The binder covered a mixed surface on a glyoxalase from Pseudomonadota: an acidic strand, a neighbouring patch of aromatic side chains, and a loop carrying both greasy and polar residues. The structures and binding effects we will look at may be plausible, but all were predicted, not measured.

Here is the target: MAKVIGLGGIFFKSKDPKALAQWYKNHLQLPVEPWGGAAFYLNNLEPIAGSSYSVWTPMSDDTDYLDPSTQPFMFNLIVDDLNEALAQVKNGGAQIIAETEESEFGRFGWFIDPDGNKVELWQPST

And the starting minibinder, of 89 residues: ARTLRITRVEPPSDSDGFTVARAYQTSEGAYLEFALKDDRVRFYYSDGDREVETIVEAEDAAEYISRSPVFRFFYRLALFHLIALFASR

Predicted starting complex, target first:
């Protein structure tokens, strides 16, 4: 029997993929490659305290957790410094969600990108 | 403040037979518990005005969190807790 053994990537629509990739490169230092996207090489990742995994989970279609985005998805980006990352995307024109959260799993914040996607930023615990 | 601070605290010594209870207090005065018993997960919330307890089958837990009138606002905390609970089995 065949089985899924990992999460290989996400692929999503954009109104202007080149402009969006450049925006992430400019404001979050996303490692955009010449082909227009980014790859994060798992064999080069340092262990992250308590969270060495990616998550795939469907949510109820009546959830408001993705608001104010109307997109049927949210993705999470790991950052080294939440406050700096939020300031950087704000300077890039993103809508900042006012609330942030801090727990034993680290610090979390949210913004809406130029395409209207909600993005969760996660600074893992040190 | 804009930062919701969620601090782990000691769970009750008697968790009504639930195994591996984790408990949290928030900077806004809420208290939460997450626990497992057999193949069921218990979610508990209290803030002085409202008290909610729900027990669901483990296979339904993530979907429940996403639509819960209370726990959807703590989705990431609850999800990481679920992952940790089942990783310890």
């Amino acid at each position: 029997m065949a089985k899924v053994i990992g999460l290989g990537g996400i692929f999503f629509k954009s109104k202007d993929p080149k402009a969006l990739a450049q925006w992430y490169k400019n404001h979050l230092q996303l490692p955009v490659e010449p082909w227009g996207g980014a790859a994060f090489y798992l064999n080069n990742l340092e262990p992250i305290a308590g969270s060495s995994y990616s998550v795939w989970t469907p949510m109820s279609d009546d959830t408001d957790y993705l608001d104010p985005s109307t997109q049927p998805f949210m993705f999470n980006l790991i950052v080294d410094d939440l406050n700096e990352a939020l300031a950087q995307v704000k300077n890039g024109g993103a809508q900042i969600i006012a609330e942030t959260e801090e727990s034993e799993f680290g610090r979390f914040g949210w913004f809406i990108d130029p395409d209207g996607n909600k993005v969760e930023l996660w600074q893992p615990s040190t | 403040a804009r930062t919701l601070r969620i601090t782990r605290v000691e769970p009750p010594s008697d968790s009504d037979g639930f195994t591996v209870a984790r408990a949290y207090q928030t900077s806004e005065g809420a208290y939460l518990e997450f626990a497992l018993k057999d193949d069921r997960v218990r979610f508990y919330y209290s803030d002085g005005d409202r008290e909610v307890e729900t027990i669901v089958e483990a296979e339904d837990a993530a979907e429940y969190i996403s639509r819960s009138p209370v726990f959807r606002f703590f989705y990431r905390l609850a999800l990481f807790h679920l992952i940790a609970l089942f990783a310890s089995r």

The binder's first strand paired with the acidic strand, while its two helices met the loop and the aromatic patch. Each mutant was made from, and compared with, the best design so far, which I'll call the template.

## Mutant 1: R8P+R72M+R76Q

We begin with three binder arginines. R8, on the first strand, formed a salt bridge with target E104, while R72 and R76, on the second helix, bridged to target D64 and E120. Replacing them was predicted to destabilize the complex. No reliable pose emerged, but lost charge pairing and a proline in a strand were both plausible causes.

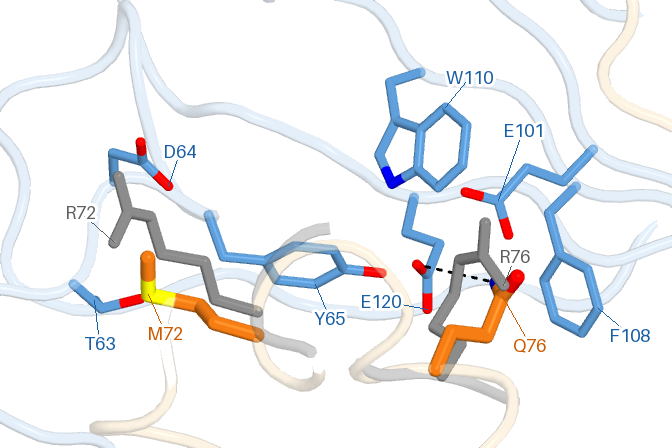
R76Q and R72M near target D64, F108 and E120, with old side chains gray, new ones orange and target residues blue. In every panel, a dashed line is a polar contact in that particular model; some don't hold up in repeat predictions, and the text doesn't count them.

## Mutant 2: L4Q+Y75E

Binder L4, in the paired strand, lay against target E101, and Y75, on the second helix, rested on target M59 and Y65. This mutant ranked far lower and could not be placed with confidence. Glutamate probably made a poor partner for those largely nonpolar side chains, though L4Q may have contributed.

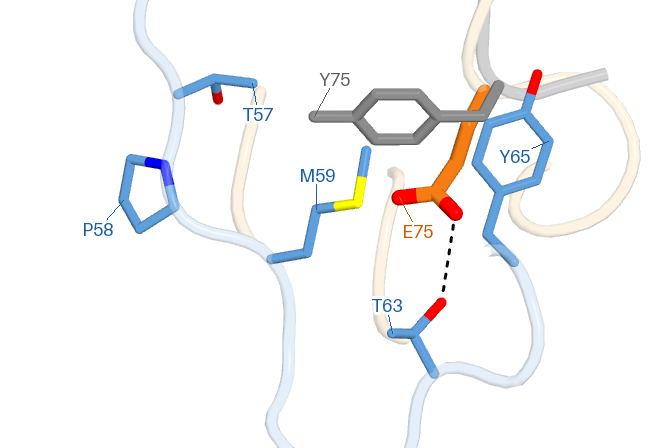
Y75E beside target T57, M59 and Y65.

## Mutant 3: T3Q+S66Q+Y75W

Here Y75 grew, along with T3, which hydrogen-bonded to target T100, and S66, which sat on the first helix against target M59, S60 and T63. The combination ranked lower. Its pose was uncertain, so crowding by the larger side chains was only a guess.

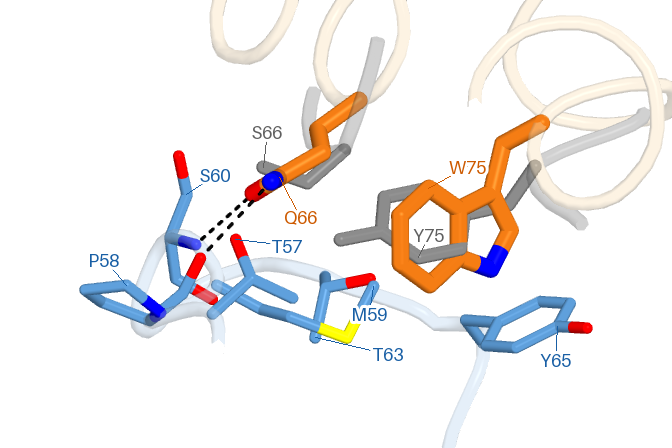
S66Q and Y75W by target M59, S60, T63 and Y65.

## Mutant 4: R2Y+L4K

Binder R2 and L4 both held the target strand through backbone hydrogen bonds. Mutating them left the rank about the same, and the template was kept. Y2 lay against target E99, and K4 formed salt bridges with target E99 and E101. The backbone pairing survived, and perhaps mattered more than the side chains.

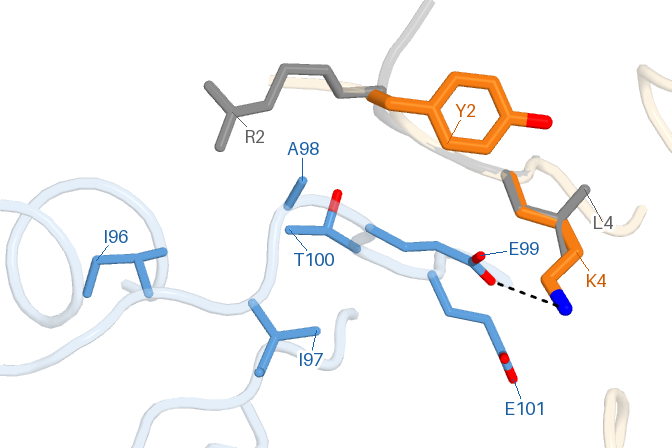
R2Y and L4K along target A98, E99, T100 and E101.

## Mutant 5: F73R

On the second helix, F73 only grazed target D64 and E101. Arginine there was predicted to stabilize the complex, and this mutant became the template. R73 made a salt bridge with target E99, and a few contacts shifted elsewhere. A positive charge likely suited these acidic surroundings better than an underused ring.

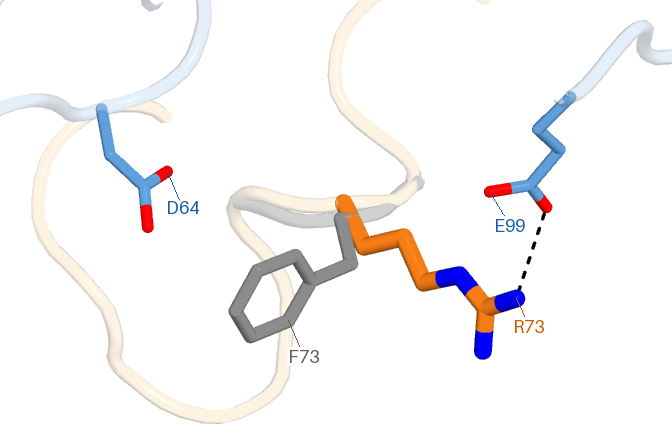
F73R with target D64 and E99.

## Mutant 6: A1W+F80D

At the binder's tip, A1 hardly reached target A98, whereas F80, on the second helix, nestled among target F105, F108 and W122. The pair ranked higher and was carried forward. W1 hydrogen-bonded to target N83 and spread over L86, A87, I96, A98 and T100. D80 hydrogen-bonded to target Y53 and still touched F105. Burying the tryptophan was an attractive explanation, but neither mutation was tested alone.

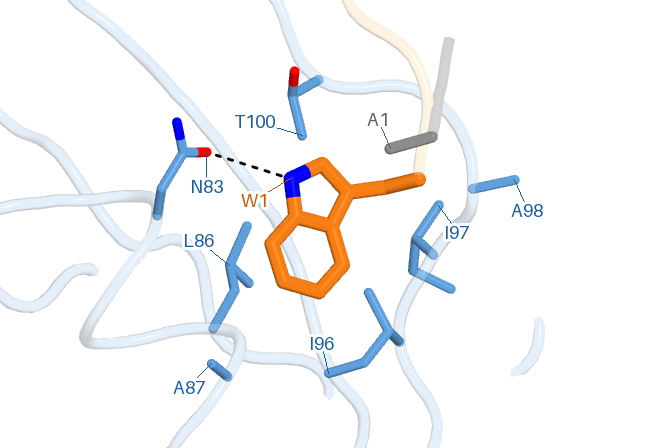
A1W among target N83, L86, A87, I96, A98 and T100.

## Mutant 7: Y24D+Y75E

Two binder tyrosines became acids: Y24, on the second strand, which hydrogen-bonded to target E104, and Y75, which covered target M59 and Y65. The prediction was a strongly destabilized complex, with no dependable pose. Losing both rings while adding negative charge against an acidic surface was the likely trouble.

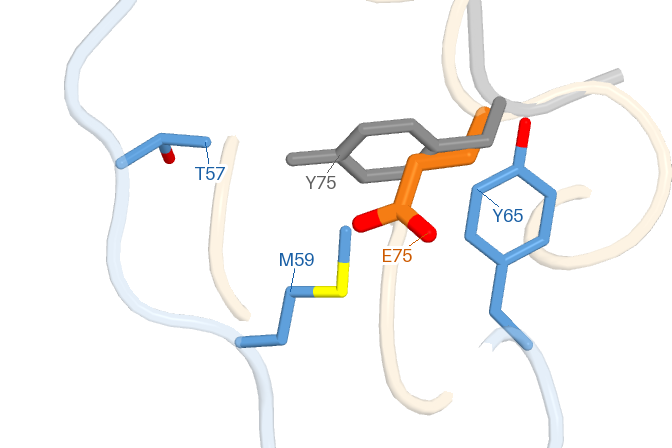
Y75E, with the mutant laid onto the earlier design's pose, near target T57, M59 and Y65.

## Mutant 8: D80Y

What about an aromatic at binder position 80 again, where aspartate touched target Y53 and F105? Tyrosine ranked lower. It reached target F105, F108 and W122, as phenylalanine had, but gave up the hydrogen bond to Y53. That suggested the polar contact was worth more than extra ring packing.

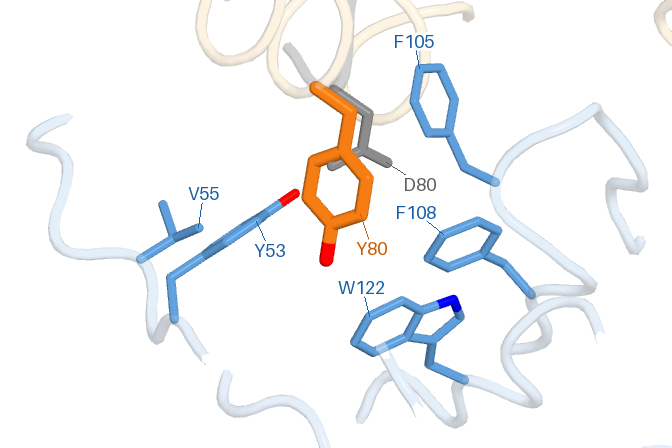
D80Y amid target Y53, F105, F108 and W122.

## Mutant 9: R76H

Binder R76 lay along target F108 and formed a salt bridge with E120. This single mutation sent the design far down the ranking. Histidine still touched F108 and hydrogen-bonded to E120, but the salt bridge was gone. Being shorter and mostly neutral, it probably could not replace arginine's reach and charge.

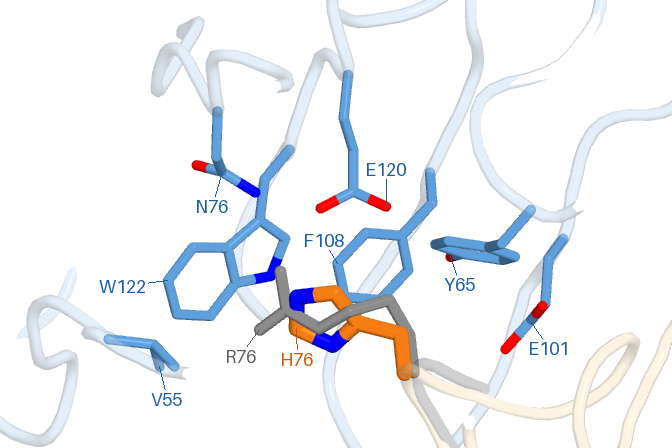
R76H facing target F108 and E120.

## Mutant 10: F74H+R76H+D80L

The same histidine came with mutations at F74, which had no steady target contact, and D80, the partner of target Y53. Together they were predicted to destabilize the complex greatly. Yet H74 hydrogen-bonded to target E101, H76 bonded to the target's N76 and E120, and L80 settled on the aromatic patch. Apparently these contacts could not make up for the missing salt bridge and Y53 hydrogen bond.

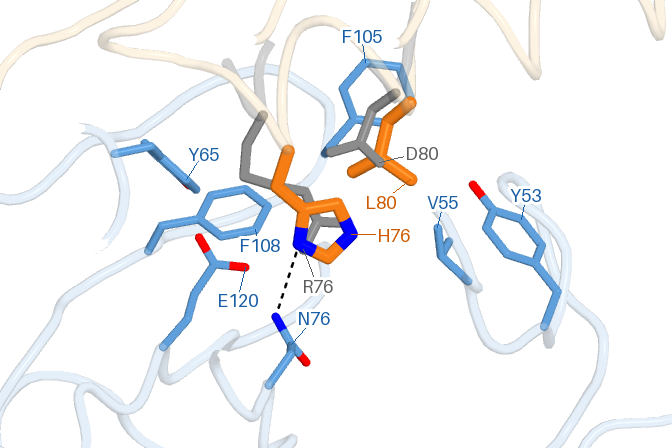
R76H and D80L with target Y53, N76, F105, F108 and E120.

## Mutant 11: W1E+I6L+I83L

Binder W1 covered the site around target L86, I6 paired with target E102 and touched E101, and I83 leaned on target Y53. The mutant ranked far below the template. E1 found no lasting partner, while L6 kept the backbone pairing and L83 the Y53 contact. Losing the tryptophan was therefore the leading suspect.

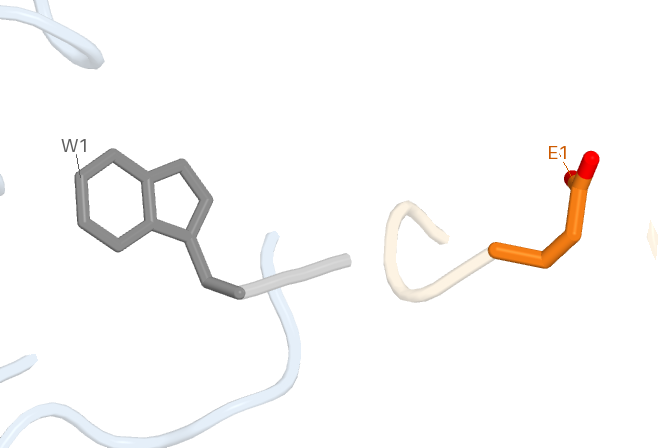
W1E, with the old binder laid onto the new pose and no target residue close enough to draw.

## Mutant 12: W1Y+R2D+E63N

This time W1 became a smaller aromatic. Binder R2 had paired with target A98 and T100, and E63 had only brushed target S60. The result ranked lower. D2 kept the pairing and N63 stayed peripheral, while Y1 touched target L86, I96 and T100 and bonded to the backbone of A87, but lost N83. Reduced coverage, or a new acid near target E99, could have explained it.

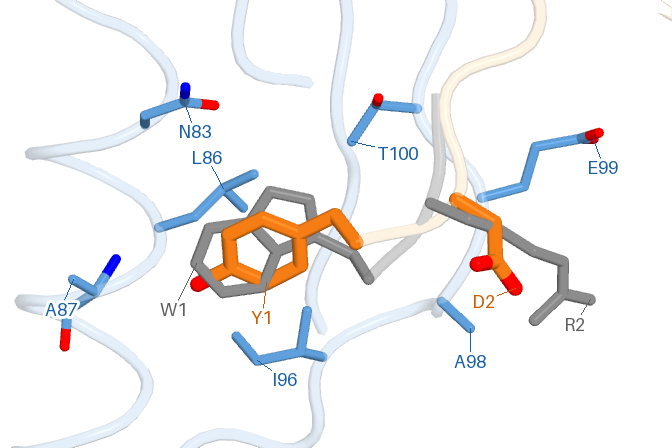
W1Y and R2D near target N83, L86, A87, E99 and T100.

## Mutant 13: I6L+R67K+Y75N

Binder I6 touched target E101, R67 touched target S60, and Y75 spanned target M59 and Y65. A large destabilization was predicted. L6 retained its backbone bonding and K67 its contact, but N75 reached only Y65. The missing ring probably mattered most, although it was not the only change.

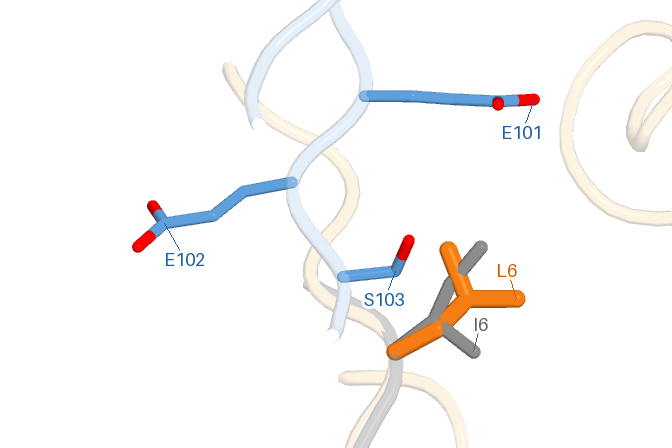
I6L alongside target E101, E102 and S103.

## Mutant 14: E28D

In a binder loop, E28 sat close to a like charge, target E99. Shortening it made no clear difference to the rank, so the template stayed. D28 remained near E99, presumably leaving any repulsion in place.

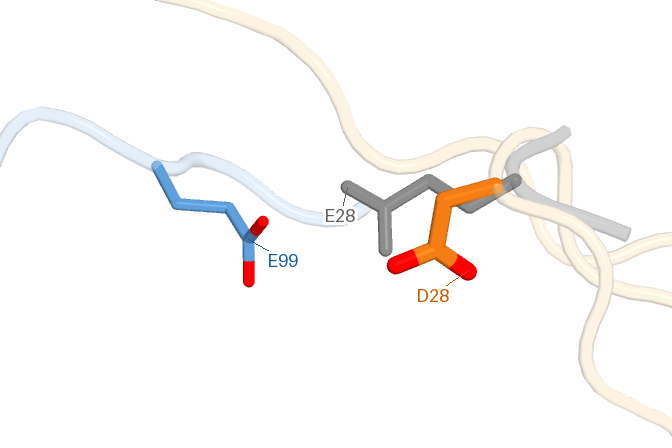
E28D and target E99.

## Mutant 15: T7E+F74Y+H81A

Neither T7 nor F74 of the binder had a steady target contact, and H81 only skimmed target F105. This mutant ranked higher and became the template. The new side chains were no more engaged than the old. Elsewhere, binder L4, I6 and R8 gained packing on target E101, S103 and E104, respectively. The strand may have settled differently, but the contacts offered no clear explanation.

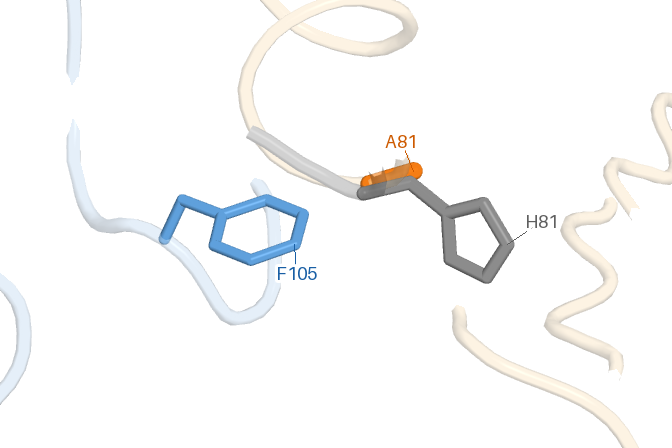
H81A next to target F105.

## Mutant 16: I6N+R72W+A81M

Binder I6 now lay against target S103, R72 bridged to target D64, and A81 scarcely met target F105. Changing all three was predicted to destabilize the complex severely. N6 kept only its backbone bonding, W72 touched D64 without a salt bridge, and M81 remained marginal. Either the lost packing or the lost charge pair could have been responsible.

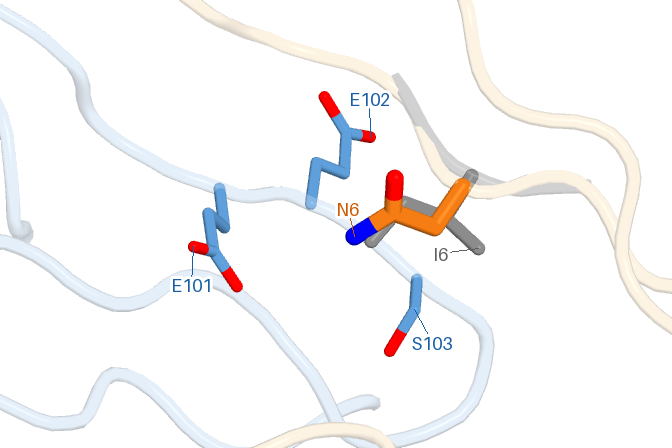
I6N opposite target E101, E102 and S103.

## Mutant 17: W1M+A30G+D80L

Binder W1 and D80 hydrogen-bonded to target N83 and Y53, while A30, in the third strand, had no regular target partner. The mutant ranked lower. M1 touched only target L86, I96 and T100, and L80 met target Y53, F105 and F108. Both hydrogen bonds were lost, and glycine might also have loosened the binder's sheet.

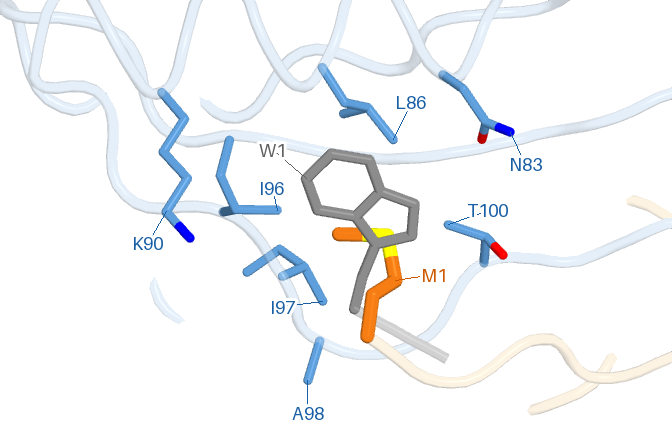
W1M near target N83, L86, K90, I96 and T100.

## Mutant 18: W1M+Y75W+D80N

Methionine again replaced W1, now with mutations at Y75, over target M59 and Y65, and D80, beside target Y53. These were predicted to destabilize the complex. W75 added a contact with target T57 and N80 preserved the Y53 hydrogen bond, but M1 reached just target L86 and T100. The shrunken contact at the tip seemed the likeliest cause.

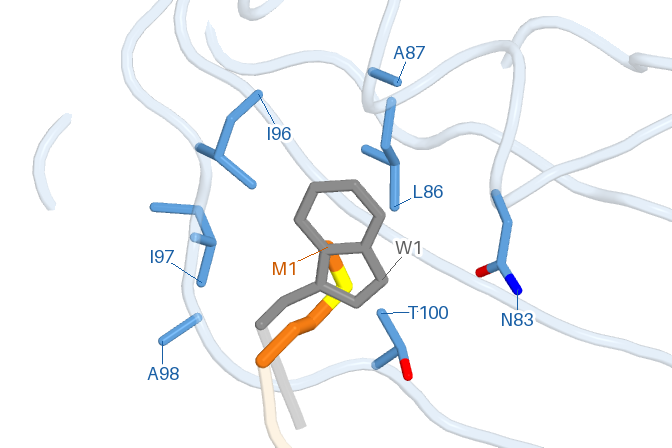
W1M with target N83, L86, A87, I96 and T100.

## What the predictions favored

The best design was mutant 15, which carried A1W+T7E+F73R+F74Y+F80D+H81A and ranked far higher than the start, with a confidently modelled interface.

Its sequence: WRTLRIERVEPPSDSDGFTVARAYQTSEGAYLEFALKDDRVRFYYSDGDREVETIVEAEDAAEYISRSPVFRRYYRLALDALIALFASR

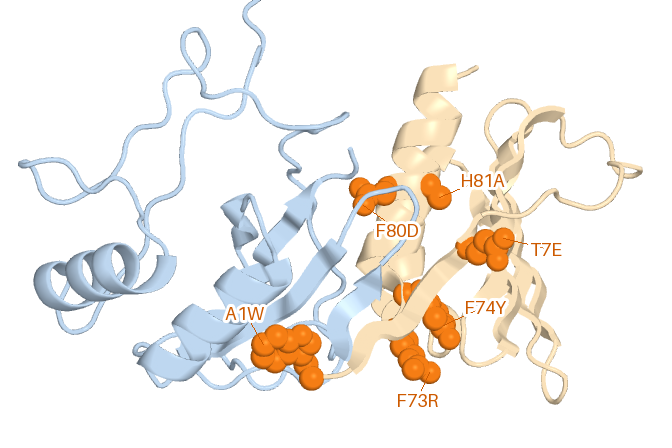
The whole final complex, with the target pale blue, the binder pale orange and side chains that differ from the start as orange spheres.

So what did this target want? The predictions favored a binder strand paired, through positions 2, 4 and 6, with the target backbone from A98 to E102, and arginines facing the surrounding acids. Single mutations supported binder R73 opposite target E99 and, most strongly, R76 opposite target E120. The case for binder R8 and R72 rested on combined mutations.

They also favored tryptophan at binder position 1, across the site around target L86, and tyrosine at 75, over target M59 and Y65, though neither was varied alone. At binder position 80, a small aspartate bonded to target Y53 outranked tyrosine despite the aromatic surroundings.

The things to avoid, by these predictions, were removing the second helix's salt bridges, putting smaller or acidic side chains at positions 1 and 75, and trading a well-placed polar contact for extra packing.